# Minibinder design against a bacterial lytic transglycosylase domain-containing protein

A glutamate, the residue that lytic transglycosylases typically use to cut peptidoglycan, marks this site on a bacterial lytic transglycosylase domain-containing protein.

Target sequence: MAKLMTLLVAAALLLGRGARADGDQLDAHIRAVLQKFGADVDGMPPDFSANVRAQRDAILRGTDARVLLQRKSQYWPMISKQLSDRSLPPELGYVVWVESDFEPGAKNTTSAGLWQFTATTARRFGLRVDPTVDERLDPEKSTRAAADYLAKLMSEFGPESFMLSLAGYNMGESMLRQSLQRVAQTQGGLRNAAHDFWHLWRMKLLSDETRSYVPRVIAAAVIGGHLDAYGFDASGR

Starting binder sequence: MTTSRLTPEELRALERQLARAVSRVRRLRRRSRGGPRREVRRAARDAADELDDDFPGLDNGLMQQIIEQLQRAAA

The two are predicted to dock like this:
């Protein structure tokens, strides 16, 4: 009895140390991504980071690392170049993981391709979508359209406002603009791009879908930037 | 510089386009009964953004009413 209880207490303490160390490492990785995305790192709400952790765990449970990394290696150089050419952080390319698992042929009733454009949004950004051709399925053309869309969102909502660009990509710029006007009213008519996403979050002015979407992109960027730390090192690239 | 008013012609065009958008969203919702609502929400999102692009003179109050109608149609 006494030896067994000692071993159980030691095992519990070791498990507690492992869980705390994982939490500290994840927080550091989240903060690095937020900094690249222009958010005030110190302003991050605790429930935002908890949501990122939940999304990280869901991605790890639902993803075959070998398959995902093989697909990513085919498109990432082109994706990162087109984002960088528009002064966008390459980490915005993790939208592709969230939207399609890097499958260029991904298609459902409304959305298609790496970036999961609807036909309406695709045409707004210069993609041809008709009965004979669907350019949403073309990796290079759809990436150009997505980079143009993300750049337009950044231009409207402020330089270095990549958290807002992610929100706009999911909920639409019109709904985001309305929500940001509500934030500005509470801030005396002033906007601060580094804090605006946190205000939207705390004031519950993001849709339920967007409240999951943005943390999921952050989680994908965390895993993608730290493959060894999260068990994604089967191919090394 | 934005204007807070549409011409009567622009307002009639907006009303026709909004009515068509609401009808499309309602049809998608009916076809999606019991199924995933993401398609319906994306259609409402796209419609709001398309109207905003097509009518750059929309003021904040009118745009808010448009968004609410599209969201109700999607609900």
């Amino acid at each position: 009895m006494a030896k067994l209880m000692t071993l159980l207490v030691a095992a519990a303490l070791l498990l507690g140390r492992g869980a705390r160390a994982d939490g500290d490492q994840l927080d550091a990785h989240i903060r690095a991504v937020l900094q690249k995305f222009g958010a005030d790192v110190d302003g991050m709400p605790p429930d935002f980071s908890a949501n990122v952790r939940a999304q990280r765990d869901a991605i790890l449970r639902g993803t075959d690392a070998r398959v995902l990394l093989q697909r990513k290696s085919q498109y990432w150089p082109m994706i990162s170049k087109q984002l960088s050419d528009r002064s966008l952080p390459p980490e915005l390319g993790y939208v592709v993981w969230v939207e399609s698992d890097f499958e260029p042929g991904a298609k459902n009733t409304t959305s298609a391709g790496l970036w999961q454009f609807t036909a309406t949004t695709a045409r707004r950004f210069g993609l041809r979508v008709d009965p004979t051709v669907d350019e949403r399925l073309d990796p290079e053309k759809s990436t150009r359209a997505a980079a143009d869309y993300l750049a337009k969102l950044m231009s409207e909502f402020g330089p270095e406002s990549f958290m807002l660009s992610l929100a706009g990509y999911n909920m639409g710029e019109s709904m985001l603009r309305q929500s940001l006007q509500r934030v500005a009213q509470t801030q005396g008519g002033l906007r601060n791009a580094a804090h605006d996403f946190w205000h939207l979050w705390r004031m519950k002015l993001l849709s339920d879908e967007t409240r999951s979407y943005v943390p999921r992109v952050i989680a994908a960027a965390v895993i993608g930037g730290h493959l060894d730390a999260y068990g994604f090192d089967a191919s090394g690239r | 510089m934005t204007t807070s008013r549409l011409t009567p012609e622009e307002l009639r065009a907006l009303e026709r386009q909004l009515a068509r958008a609401v009808s499309r969203v309602r049809r998608l919702r009916r076809r999606s009964r019991g199924g995933p609502r993401r398609e319906v929400r994306r259609a409402a999102r796209d419609a709001a953004d398309e109207l905003d692009d097509d009518f750059p003179g929309l003021d904040n109050g009118l745009m808010q009413q448009i968004i609410e109608q599209l969201q109700r149609a999607a609900a």

That glutamate, the target's Glu99, pairs with the binder's Arg42. Binder helix 2 makes most of the starting interface, with help from helix 3. Binder residues run from 1 to 75, and every higher number below belongs to the target. All structures and binding outcomes here are computational predictions, and none has been measured. Each variant is built on and compared with the current lead, initially the starting design.

1. D46L/D52N/D53M replaces three helix 2 aspartates. Asp46 hydrogen-bonds to the target's Thr118 and Thr121, while Asp52 and Asp53 form salt bridges with Arg177 and Arg124. The calculation strongly disfavors the variant. No reliable pose emerges, plausibly because so many polar contacts are removed together.

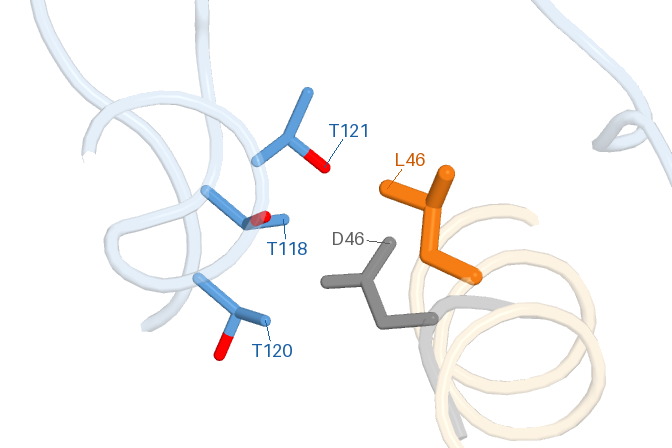
D46L near Thr118, Thr120 and Thr121, with the old side chain gray, the new one orange and target residues blue. Each close-up shows one of several predicted models, with close polar atoms joined by dashes; the text goes by what most predictions agree on, which may be fewer bonds.

2. N60V/I67M alters helix 3, where Asn60 hydrogen-bonds to Gln181 and Ile67 rests against Ser174, Met175 and Gln178. The calculation is essentially indifferent, and the lead stays. Val60 only grazes the target, but Met67 still covers Ser174 and Met175, suggesting some tolerance along this helix.

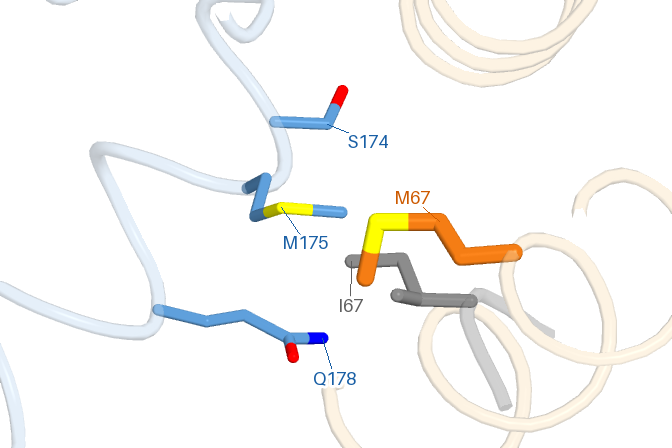
I67M beside the target's Ser174, Met175 and Gln178.

3. D52E/D53S lengthens the acid that meets Ser174 and Arg177 and removes the one paired with Arg124. The variant is neither favored nor disfavored, and is not kept. Glu52 retains both partners, while Ser53 has none. Losing that salt bridge may be offset by relieving repulsion from the target's Glu173.

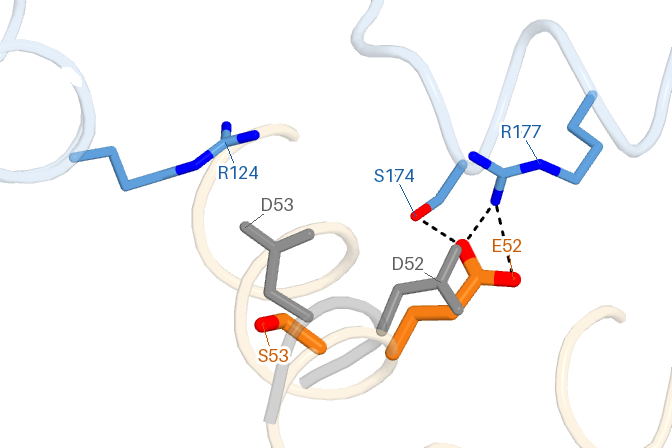
D52E/D53S with the target's Arg124, Ser174 and Arg177.

4. E50A/Q64R changes two peripheral residues: Glu50 in helix 2 brushes Thr120, and Gln64 in helix 3 brushes Gln178. Favored by the calculation, this becomes the current lead. Both new side chains make only faint contact. Binder Glu39 gains a hydrogen bond to Asn108, but it does so in variant 2 as well, so the contacts leave the gain unexplained.

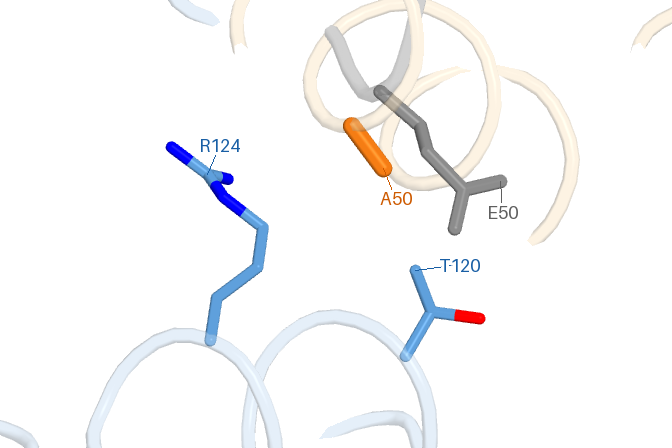
E50A near the target's Thr120 and Arg124.

5. R45K/N60K replaces helix 2's Arg45, which engages Met171, Glu209 and the Asn170 backbone, and Asn60, which hydrogen-bonds to Gln178 and Gln181. The pair is disfavored. Lys45 keeps Met171 and reaches the Tyr169 backbone but loses the Glu209 salt bridge, while Lys60 merely leans on Gln181. Either change could be responsible.

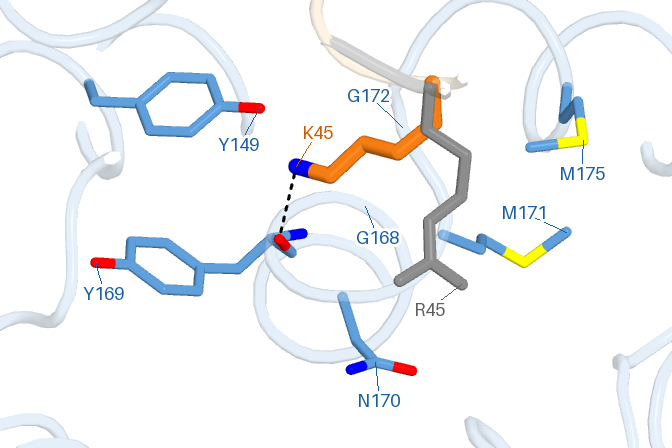
R45K among the target's Tyr169, Asn170 and Met171.

6. R31W/E39H/M63Q spans all three helices. Arg31 skims Thr109, Glu39 hydrogen-bonds to the target loop at Asn108 and Thr110, and Met63 lies against Ser174. This variant is heavily disfavored. It cannot be placed with confidence, perhaps because the hold on the loop is disturbed, though no mutation is isolated.

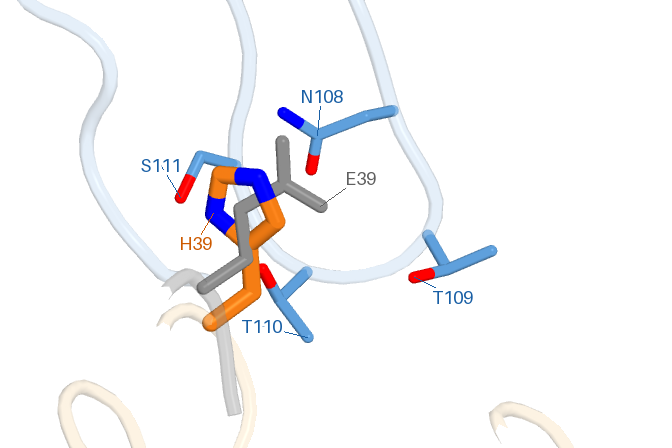
E39H beside the target's Asn108, Thr109, Thr110 and Ser111.

7. R45Y/A47L exchanges Arg45, with its contacts to Asn170, Met171 and Glu209, and enlarges Ala47, which scarcely reaches Thr120. The calculation favors it, making it the current lead. Tyr45 lies against Met171 and Met175, Leu47 meets Thr120, and binder Ile67 settles onto Gln178. Aromatic rings pair well with methionine, and leucine can cover a threonine methyl group, so better nonpolar packing at either position is a likely reason.

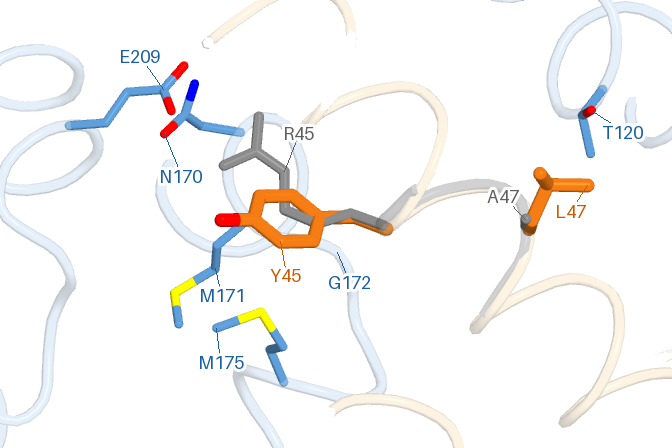
R45Y/A47L with the target's Thr120, Met171, Met175 and Glu209.

8. D52E/R64Y changes Asp52, the partner of Ser174 and Arg177, and Arg64, which now hydrogen-bonds to Gln178. The result is disfavored. Glu52 keeps its partners, whereas Tyr64 only skims Gln178 and Arg182. Since variant 3 tolerates Glu52, the tyrosine is the likelier cause.

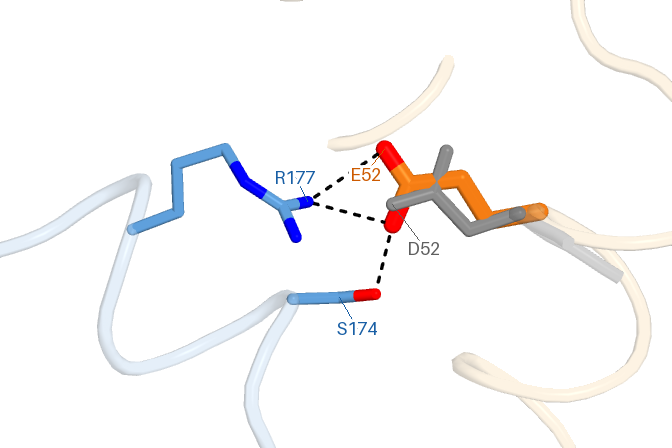
D52E next to the target's Ser174 and Arg177.

9. R41H/A48S replaces helix 2's Arg41, salt-bridged to Glu209, and Ala48, which lightly touches Ser174. The prediction hardly moves, leaving the lead in place. His41 has no lasting contact and Ser48 remains marginal, so this salt bridge appears dispensable.

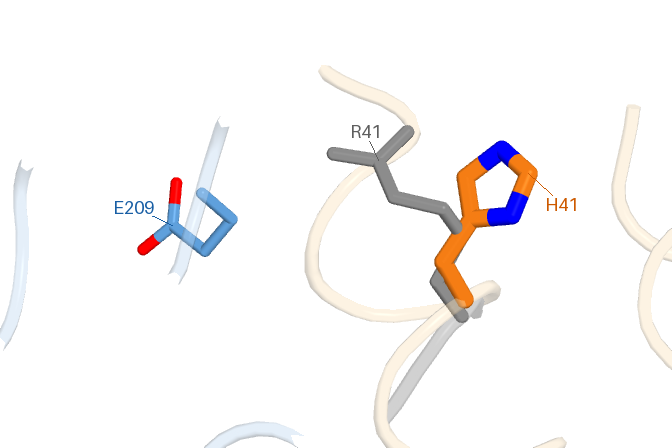
R41H near the target's Glu209.

10. E39F/A50V/Q71R changes the loop-contacting Glu39 and two residues with only glancing contacts, Ala50 near Thr120 and Arg124, and Gln71 near Met175. The calculation disfavors it by a wide margin. It yields no dependable pose. Phenylalanine cannot reproduce the side-chain hydrogen bond to Asn108, which may contribute.

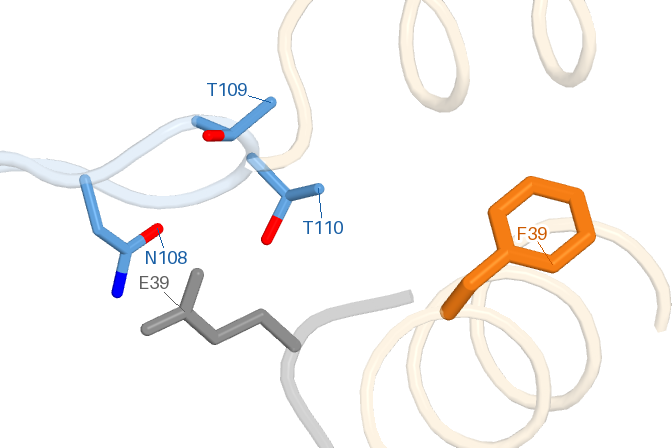
E39F, overlaid on the lead's pose, by the target's Asn108, Thr109 and Thr110.

11. D46L/N60Q replaces Asp46, hydrogen-bonded to Thr118 and Thr121, and lengthens Asn60 beside Gln178 and Gln181. It is strongly disfavored. The binding mode becomes uncertain. Position 60 accepts valine in variant 2, so suspicion falls on Leu46, which offers the threonine hydroxyls no partner.

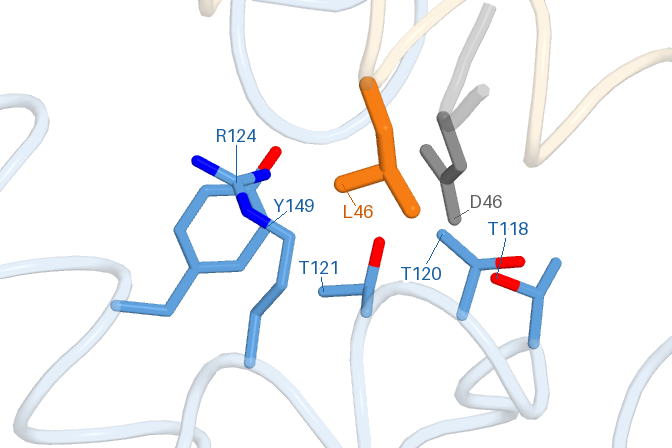
D46L, overlaid on the lead's pose, by the target's Thr118, Thr120 and Thr121.

12. D49P/N60Y changes Asn60 at Gln181 together with helix 2's Asp49, which hydrogen-bonds to the Ser174 side chain and the backbone of Glu173 and Ser174. The calculation sharply disfavors the pair. No convincing complex results. Proline would remove those bonds and probably distort the helix, though Tyr60 may add to the cost.

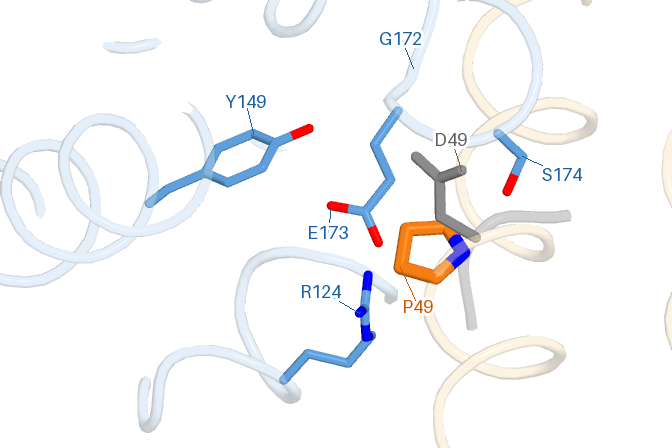
D49P, overlaid on the lead's pose, by the target's Gly172, Glu173 and Ser174.

13. E10F/E15L/A48P alters two helix 1 glutamates with no steady target contact, plus Ala48 at the edge of Ser174. The combination is heavily disfavored. Its placement is unresolved. A proline within helix 2 is the likeliest cause, although the new hydrophobic residues could also upset the fold.

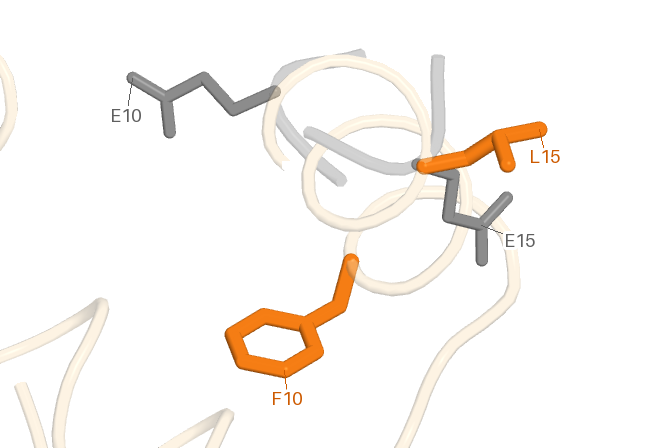
E10F/E15L, overlaid on the lead's pose, with no target residue near enough to draw.

14. D46T/M63D replaces Asp46 at Thr118 and Thr121, and Met63, which now just brushes Ser174 and Gln178. The variant is disfavored by a large margin. There is no trustworthy pose to inspect. Threonine may be a poor substitute for a carboxylate bridging two hydroxyls, but the new charge at position 63 could also matter.

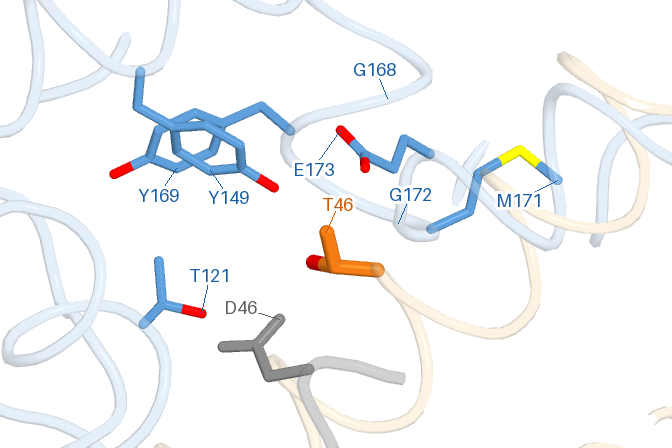
D46T, overlaid on the lead's pose, by the target's Thr121, Tyr149 and Tyr169.

15. R42T/N60T shortens Arg42, which pairs with Glu99 and lies along Thr118, and replaces Asn60 at Gln181. The calculation strongly disfavors this. The binder finds no well-defined position, probably in part because threonine has neither the reach nor the charge to engage Glu99.

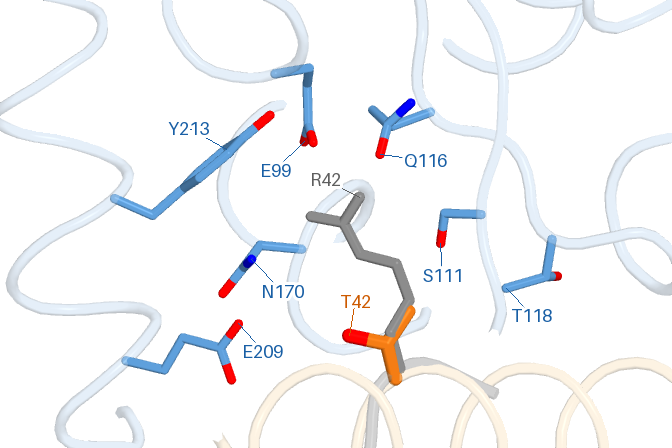
R42T with the target's Glu99, Ser111, Gln116 and Thr118.

16. E39L/Y45L puts leucines in place of Glu39, at Asn108 and Thr110, and Tyr45, on Met171 and Met175. It is sharply disfavored. Without a credible pose, a lost loop hydrogen bond and poorer coverage of the methionines both remain possible causes.

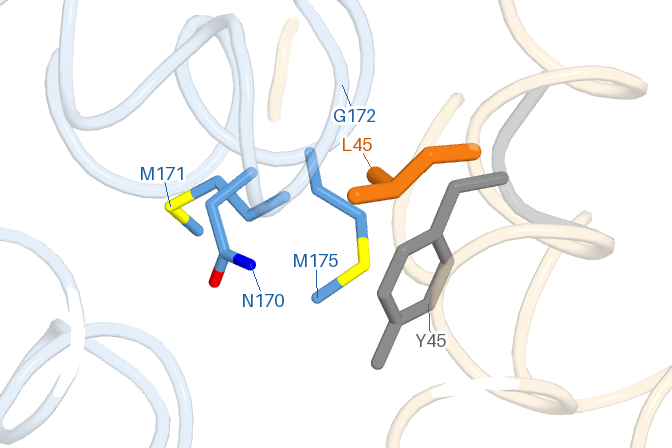
Y45L, overlaid on the lead's pose, by the target's Met171 and Met175.

17. E39D/R42E/Y45K changes the residues that meet Asn108, Glu99 and the methionine pair, respectively. The calculation heavily disfavors the set. No reliable arrangement is predicted. Glu42 would be expected to repel Glu99, though its effect cannot be separated from the shorter acid or the lost ring.

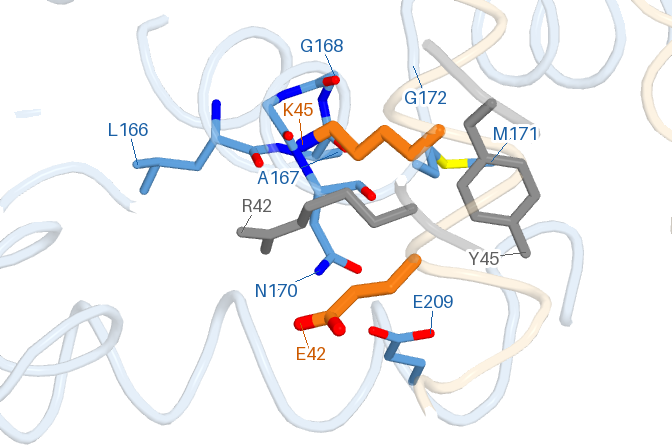
R42E/Y45K, overlaid on the lead's pose, by the target's Asn170, Met171 and Glu209.

18. L28D/D52N/L58I changes helix 1's Leu28, which rests on Thr110, Asp52, which engages Ser174 and Arg177, and Leu58, a loop residue without steady target contact. The variant is favored and becomes the current lead. Asp28 still meets Thr110, Asn52 only grazes Ser174 and Arg177, and Ile58 stays clear. Binder Ala50 now sits against Arg124, but the contacts do not clearly explain the gain.

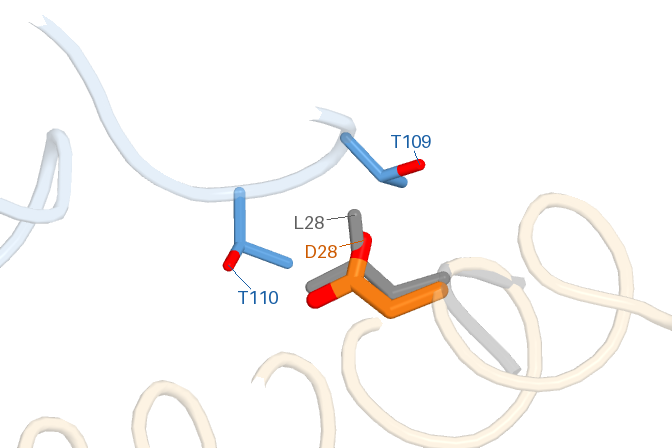
L28D beside the target's Thr109 and Thr110.

Variant 18 is the best design overall and carries L28D/R45Y/A47L/E50A/D52N/L58I/Q64R. The calculation favors it far above the start and models its interface with confidence.

Final binder sequence: MTTSRLTPEELRALERQLARAVSRVRRDRRRSRGGPRREVRRAAYDLADALNDDFPGIDNGLMRQIIEQLQRAAA

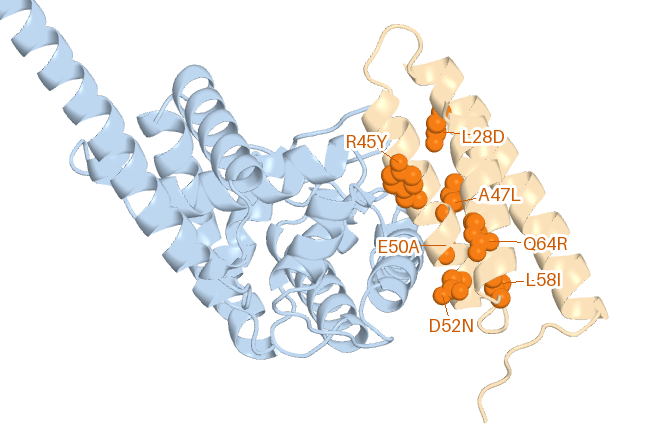
The final complex, with the target pale blue, the binder pale orange and side chains that differ from the start as orange spheres.

The predictions favor an interface carried by helix 2, with a polar core of Glu39 at the target's Asn108 loop, Arg42 at Glu99, Asp46 between Thr118 and Thr121, and Asp49 against the backbone of Glu173 and Ser174. Every variant that alters one of these four is strongly disfavored, although each also carries other mutations. Beside that core, the calculation favors the combination of an aromatic Tyr45 over Met171 and Met175 and a nonpolar Leu47 on Thr120. Helix 3 adds Asn60 at Gln181 and hydrophobic cover from Met63 and Ile67 around Ser174, and arginine appears preferable to tyrosine at position 64.

The salt bridges from binder positions 41, 52 and 53 look negotiable. The predictions argue against proline within helix 2, against replacing the acids at 39, 46 and 49, against a short or acidic residue at 42 and, less certainly, against lysine or leucine at 45.